The starting design is a nanobody (VHH) for which modelling finds no reliable position on its target, a probable chorismate pyruvate-lyase from Alteromonadales.

Target sequence: MAQTAHLNPKLHEWLFDKSSLTARLSEDTTRFQVQVLREGIAKLAPHEQSFFATDTNMHSREVILICDGVPQVYARTLIPEETLAYADHQLAKLGATSLGAVLFQSPEMTRSDIEATYFNPDSALHTLSQQLGQPTQKRLWARRSIFKLATHPLMVAEYFLPAATAYK

Starting nanobody: EVQLVESGGGLVQTGDSLRLSCAASGSDISEDLVAWFRQAPGKQRELVARVFGNGSAGYADFAKVRFTISRDTAKQTVYLQMSSLRPEDTAVYYCAVLRDLEAYWGQGTQVTVSS

This is the structural model for those sequences.
Amino acid sequence: MAQTAHLNPKLHEWLFDKSSLTARLSEDTTRFQVQVLREGIAKLAPHEQSFFATDTNMHSREVILICDGVPQVYARTLIPEETLAYADHQLAKLGATSLGAVLFQSPEMTRSDIEATYFNPDSALHTLSQQLGQPTQKRLWARRSIFKLATHPLMVAEYFLPAATAYK
Amino acid sequence: EVQLVESGGGLVQTGDSLRLSCAASGSDISEDLVAWFRQAPGKQRELVARVFGNGSAGYADFAKVRFTISRDTAKQTVYLQMSSLRPEDTAVYYCAVLRDLEAYWGQGTQVTVSS
């Protein structure tokens, strides 16, 4: 995709950083907070069905990552029920406190190439940004990866809100 | 698919109070972010208030003192209590739910405040 070749170098670096975004944000933050917007059973969109087995129960978790009172990232995770069960077992075995820790500590983890995309004004992401006190008419960027913990897939999508460091 | 219906709008006088309701059907919105927006003629739609599933609320500056957002999960309804209404509050008021990065809007309810 030639469109990403013309991005501001800082934005490009943030979009394609393969490390944990949560860990990266928290390193320079005095007060790091996670605000859960929604967590529960979800259904796959048609285009998502090619990544996961049909008829599996899906769990979604939607959160806002807040750095020193400033929302920076909206994150959406789609997890099949079987993947969640396996991840819970790994949390206990590894002594980890979060799914992010399991993913980045496990030798069984693999990750697809990061896919980047953008949203023009009037998108649902802009509506969310306005709800969080960050209205904008500028394009907003996001990234998506398919992770596999052993053979168990999940999807993580991370959306950079207008106040995110990636845009500064 | 969630469906939202606003009600409670009408013609009132400066200084009056009014309570708007946003009733949800088709799915449970108890854990969703729900927001009220308004749009006056010739202006852009603007945030009035929002409430997270955990009950935490936020307000636009013009609404902080005069408006209160609340949720009744048993009735699947979100309310906007408006007090000390002014002519500049005249607008169509919309509620919205954001879920899985998709926005669901109601049809709107008209509030008109006369002097």
């Amino acid at each position: 995709m030639a469109q990403t070749a013309h991005l501001n170098p800082k934005l490009h670096e943030w979009l394609f950083d393969k490390s944990s975004l949560t860990a990266r944000l928290s390193e320079d933050t005095t007060r790091f907070q996670v605000q859960v917007l929604r967590e529960g059973i979800a259904k796959l969109a048609p285009h998502e069905q090619s990544f996961f087995a049909t008829d599996t129960n899906m769990h979604s978790r939607e959160v806002i990552l807040i750095c020193d009172g400033v929302p920076q990232v909206y994150a959406r995770t789609l997890i099949p029920e079987e993947t969640l069960a396996y991840a819970d077992h790994q949390l206990a075995k590894l002594g980890a406190t979060s799914l992010g820790a399991v993913l980045f500590q496990s030798p069984e983890m693999t990750r697809s190439d990061i896919e980047a995309t953008y949203f023009n004004p009037d998108s649902a992401l802009h509506t969310l940004s306005q709800q969080l006190g960050q209205p904008t008419q500028k394009r907003l960027w996001a990234r998506r990866s398919i992770f596999k913990l052993a053979t168990h897939p999940l999807m993580v999508a991370e959306y950079f809100l207008p106040a995110a460091t990636a845009y500064k | 698919e969630v469906q939202l219906v606003e009600s409670g709008g009408g013609l009132v006088q400066t200084g009056d109070s009014l309570r708007l309701s946003c009733a949800a059907s088709g799915s449970d919105i108890s854990e969703d972010l729900v927001a009220w927006f308004r749009q006056a003629p010739g202006k852009q739609r603007e945030l009035v208030a929002r409430v997270f599933g955990n009950g935490s609320a936020g307000y636009a500056d013009f609404a902080k003192v005069r408006f209160t957002i609340s949720r009744d999960t048993a009735k699947q309804t979100v309310y906007l209590q408006m007090s000390s209404l002014r002519p500049e509050d005249t607008a169509v008021y919309y509620c919205a739910v954001l879920r899985d990065l998709e926005a669901y809007w109601g049809q709107g309810t008209q509030v008109t405040v006369s002097s």

All structures here are computer-generated, and all effects on binding are predicted from them rather than measured. Each variant is compared with the parent, the best design so far. Numbering runs sequentially along each chain, without an antibody scheme, and every substitution is in the binder.

## Variant 1: position 101

Does L to M at position 101 make a better, worse or equivalent binder?

Prediction: A far better binder, which becomes the parent. The nanobody now takes a defined position, with M101 in CDR3 resting against target Y74, L125 and Y159. Unbranched, flexible methionine may fit among these hydrophobic side chains more easily than leucine.

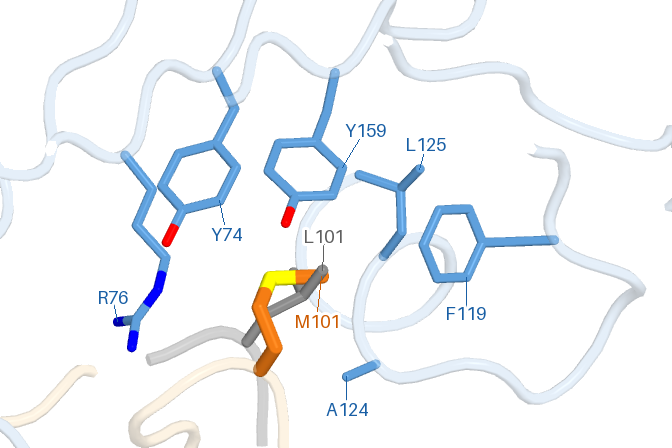
L to M at position 101, with the old side chain in gray, the new one in orange and target residues, including Y74, L125 and Y159, in blue. These views use one predicted model apiece and draw its polar contacts as dashes; the text goes by what most predictions agree on, which may be fewer bonds.

## Variant 2: position 50

Is R to Q at position 50 enhancing, neutral or detrimental for affinity?

Prediction: Strongly detrimental. In the parent, R50 in CDR2 lies against target Q131 and hydrogen-bonds to its backbone, whereas the variant has no dependable placement. Glutamine can also donate hydrogen bonds, but may lack the reach needed here.

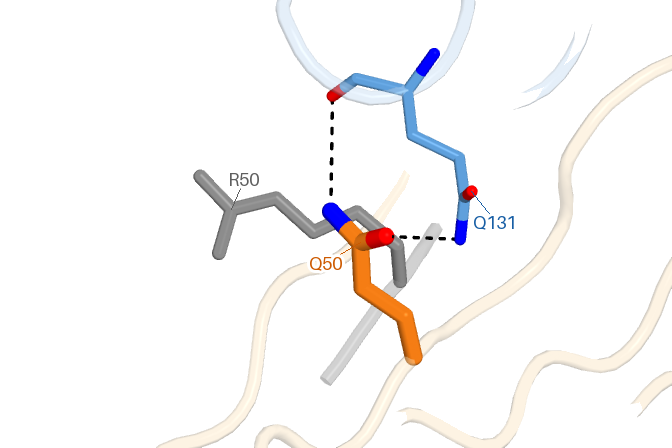
R to Q at position 50, beside target Q131.

## Variant 3: position 52

Should F to Y at position 52 go into affinity maturation?

Prediction: No; it seems to undermine binding severely. F52 in CDR2 contacts target Q35, L37 and L132, and with tyrosine no convincing complex emerges. The added hydroxyl may be too bulky or too polar beside the two leucines.

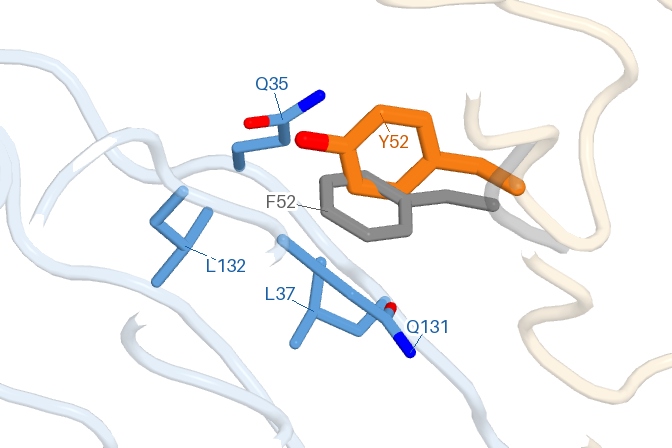
F to Y at position 52, overlaid on the parent's pose near target Q35, L37 and L132.

## Variant 4: position 54

Is N to Y at position 54 bad news for binding?

Prediction: Yes, binding suffers. N54 in CDR2 only grazes target Q35, V36 and L37. Tyrosine presses against target V36, R38 and E39 and hydrogen-bonds to the E39 backbone. Binder E31 also gains a salt bridge and a hydrogen bond with target R38, and binder R45 a hydrogen bond with target Q130. These added contacts do not explain the decline.

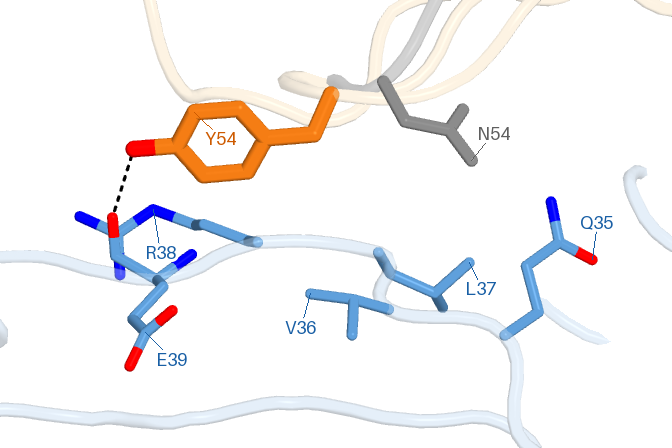
N to Y at position 54, alongside target Q35 through E39.

## Variant 5: position 100

After D to S at position 100, does the nanobody bind more or less tightly?

Prediction: Much less tightly, it seems. D100 in CDR3 forms a salt bridge with target R76, despite lying near the negatively charged target E62. With serine, the binding arrangement becomes uncertain, suggesting that the bridge is worth more than the nearby repulsion costs.

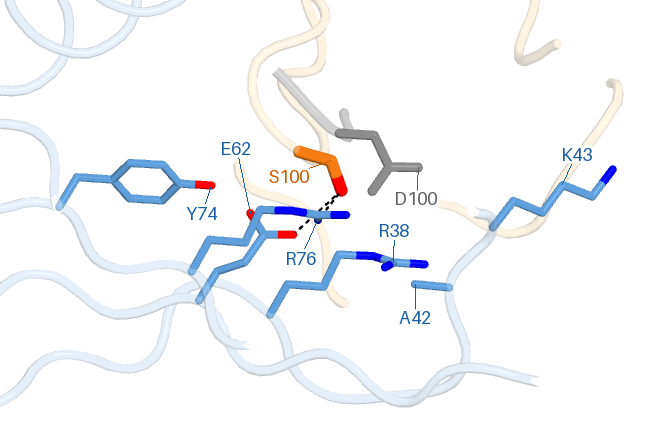
D to S at position 100, with target residues including E62 and R76.

## Variant 6: position 100

How does D to E at position 100 compare with the parent: better, worse or equivalent?

Prediction: A worse binder. Glutamate keeps the bridge to target R76, adds another to target R38 and makes hydrogen bonds with target S60 and E62, though the like charge of E62 stays close. Retaining the charge may be why it fares less badly than serine, but the contacts leave unclear why it trails aspartate.

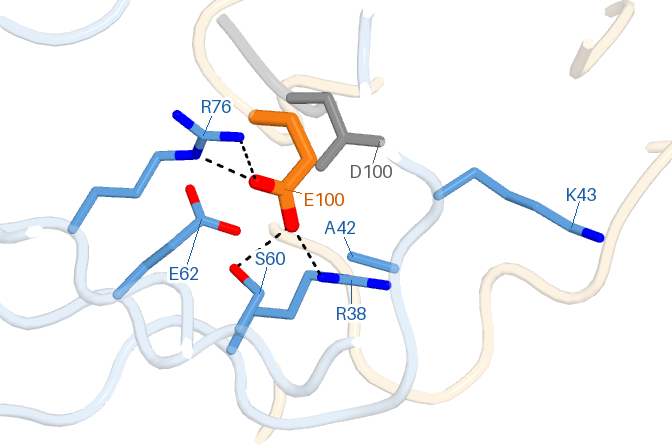
D to E at position 100, near target R38, S60, E62 and R76.

## Variant 7: position 99

Classify R to E at position 99: does it enhance affinity, reduce it or leave it alone?

Prediction: It enhances affinity, and this variant becomes the parent. R99 in CDR3 holds a positive charge close to target R38. Glutamate turns that likely repulsion into a salt bridge, which plausibly accounts for the gain.

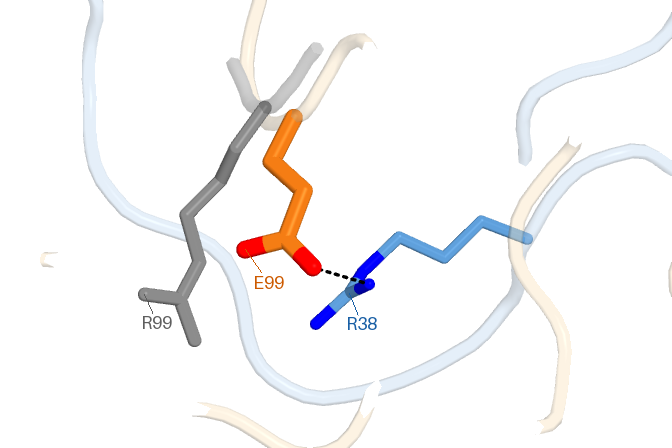
R to E at position 99, beside target R38.

## Variant 8: position 34

Does V to T at position 34 belong in a maturation round?

Prediction: No; it seems to weaken binding greatly. V34 in CDR1 has no consistent target contact, and threonine merely brushes target Q131. However, binder L33 and A96 lose their contacts with Q131, and binder R50 trades packing against target L132 for Q131. New contacts from binder E31 to target R38 and binder M101 to target A124 do not compensate. A polar group here may disturb the nanobody's own packing and shift its neighbours.

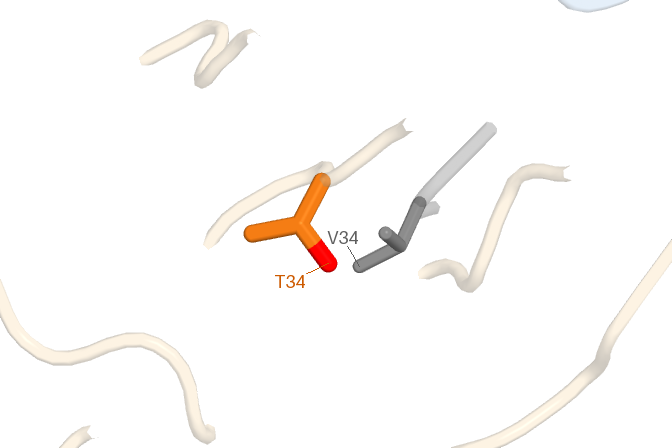
V to T at position 34, with no target residue near enough to be drawn.

## Variant 9: position 98

Does L to F at position 98 spell trouble for binding?

Prediction: No, binding rises, and this variant becomes the parent. L98 in CDR3 sits against target A124 and L128. Phenylalanine keeps both and also reaches target Y74, so the larger ring probably fills this hydrophobic patch better. Binder D100, M101 and A103 gain packing against target R76, F119 and A124, respectively.

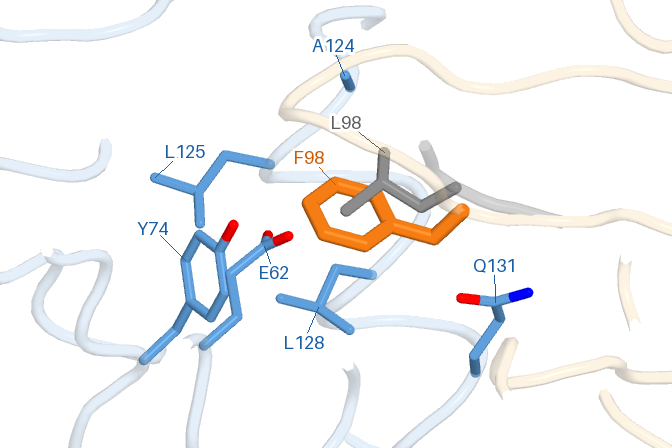
L to F at position 98, among target residues including Y74, A124 and L128.

## Variant 10: position 56

With S to V at position 56, is the target held more or less firmly?

Prediction: Apparently neither, so the parent stays. S56 in CDR2 makes no lasting contact, and valine only skims target Q35, while binder F98 picks up target L37. The position seems too peripheral for this substitution to matter.

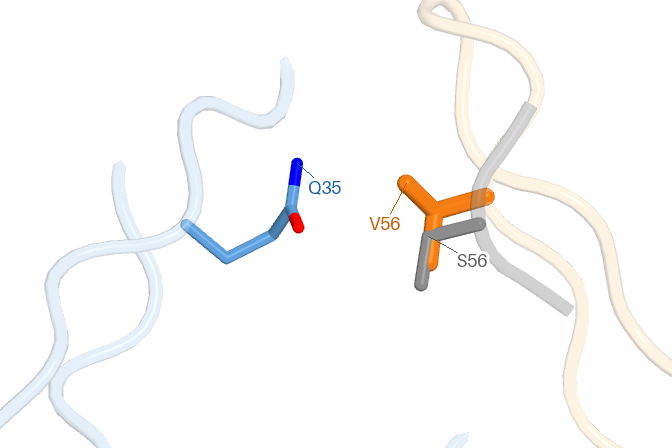
S to V at position 56, near target Q35.

## Variant 11: position 100

Evaluate D to G at position 100: is the binder better, worse or equivalent?

Prediction: Far worse. In the current parent, D100 bridges to target R76, packs against target A42, K43 and R76, and hydrogen-bonds to the K43 backbone. The glycine variant cannot be placed reliably. As with serine, losing the carboxylate is a likely cause, and extra loop flexibility may contribute.

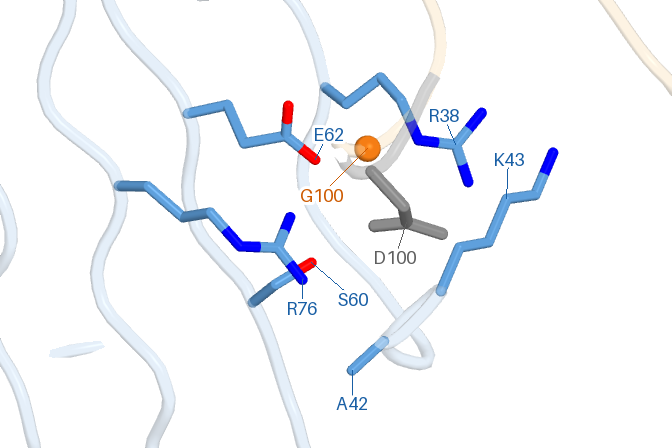
D to G at position 100, near target A42, K43, E62 and R76.

## Variant 12: position 99

Is the effect of E to Q at position 99 on affinity enhancing, neutral or detrimental?

Prediction: About neutral, and the parent keeps E99. Glutamine loses the salt bridge with target R38 but still lies against it. The earlier gain here may therefore owe more to removing arginine's repulsion than to forming the bridge.

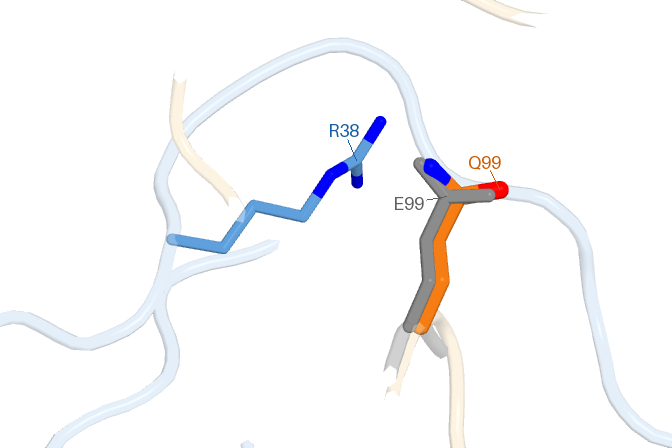
E to Q at position 99, beside target R38.

## Variant 13: position 33

Is L to R at position 33 worth taking into affinity maturation?

Prediction: No; binding seems to fall sharply. L33 in CDR1 rests on target Q131, and arginine leaves the nanobody without a clear docking position. A long, charged side chain is probably hard to accommodate against this target helix.

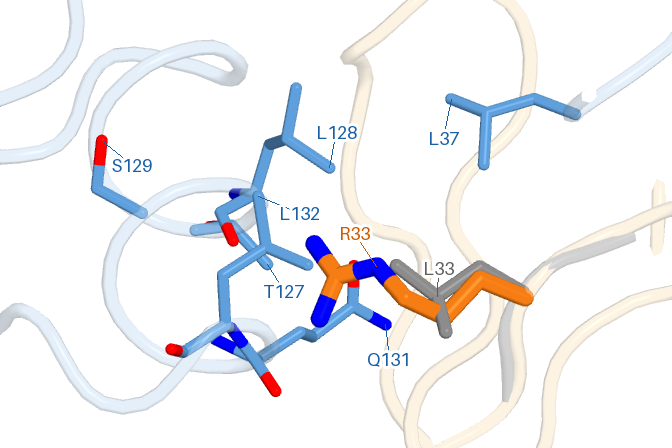
L to R at position 33, overlaid on the parent's pose near target L128, Q131 and L132.

## Variant 14: position 35

Is A to W at position 35 good or bad news for binding?

Prediction: Bad news; binding suffers badly. Binder A35 in CDR1 also touches target Q131, and no trustworthy complex forms with tryptophan. A space suited to a methyl group probably cannot hold its double ring.

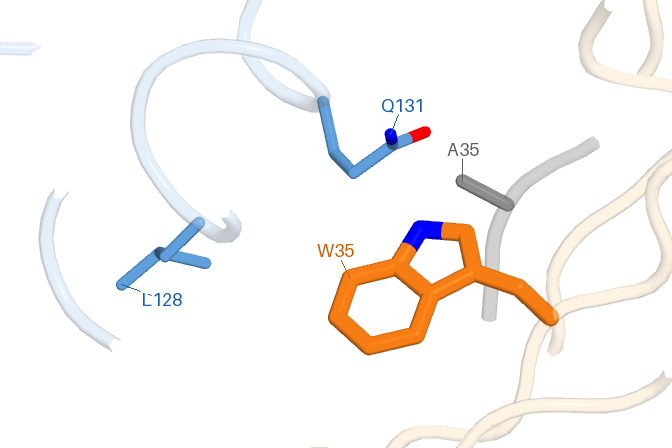
A to W at position 35, beside target L128 and Q131.

## Variant 15: position 52

After F to K at position 52, is binding stronger or weaker?

Prediction: Much weaker, it seems. Lysine replaces the ring that meets target Q35, L37 and L132, and the nanobody's placement becomes uncertain. Together with the tyrosine result, this suggests that the patch prefers a wholly nonpolar side chain.

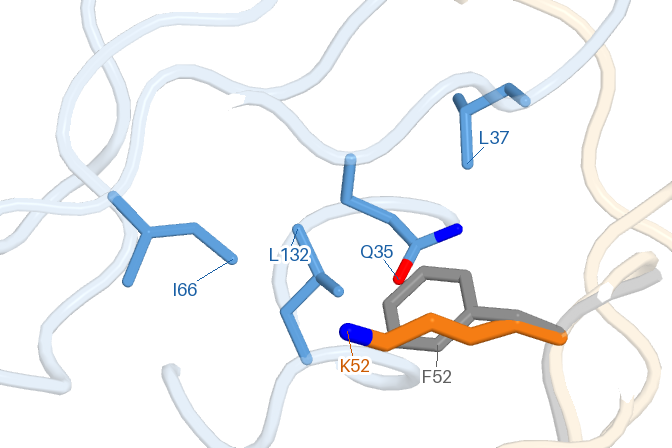
F to K at position 52, overlaid on the parent's pose near target Q35, L37, I66 and L132.

## The resulting design

The best design is variant 9, which carries L to F at position 98, R to E at position 99 and L to M at position 101. It has a confidently modelled interface and is predicted to bind far better than the starting nanobody.

Final sequence: EVQLVESGGGLVQTGDSLRLSCAASGSDISEDLVAWFRQAPGKQRELVARVFGNGSAGYADFAKVRFTISRDTAKQTVYLQMSSLRPEDTAVYYCAVFEDMEAYWGQGTQVTVSS

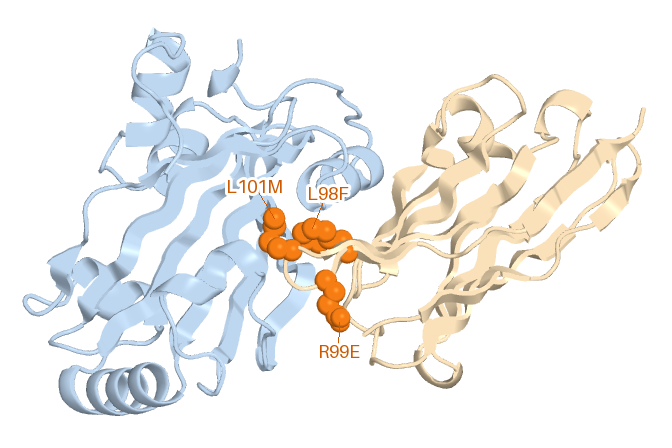
The whole final complex, with the target in pale blue, the binder in pale orange and the side chains that differ from the start as orange spheres.

The predictions favor a CDR3 that combines hydrophobic packing with well-placed charge. Binder M101 meets target H47, Y74, F119 and Y159, while aromatic binder F98 covers target Y74, A124 and L128. Position 100 does best with aspartate facing target R76: glutamate is worse, and serine and glycine are far worse. Position 99 accepts glutamate or glutamine, and a positive charge there, beside target R38, is best avoided.

Around the target helix bearing Q131 and L132, the predictions favor keeping the binder's nonpolar L33 and F52, small A35 and long R50, with V34 as likely internal support. Binder framework residues F37, L47 and W105 also touch this helix, but are untested. Added polarity at positions 33, 34 or 52, bulk at 35 and a shorter side chain at 50 are all disfavored in the variants tried, and the extra contacts made at positions 54 and 56 bring no predicted benefit.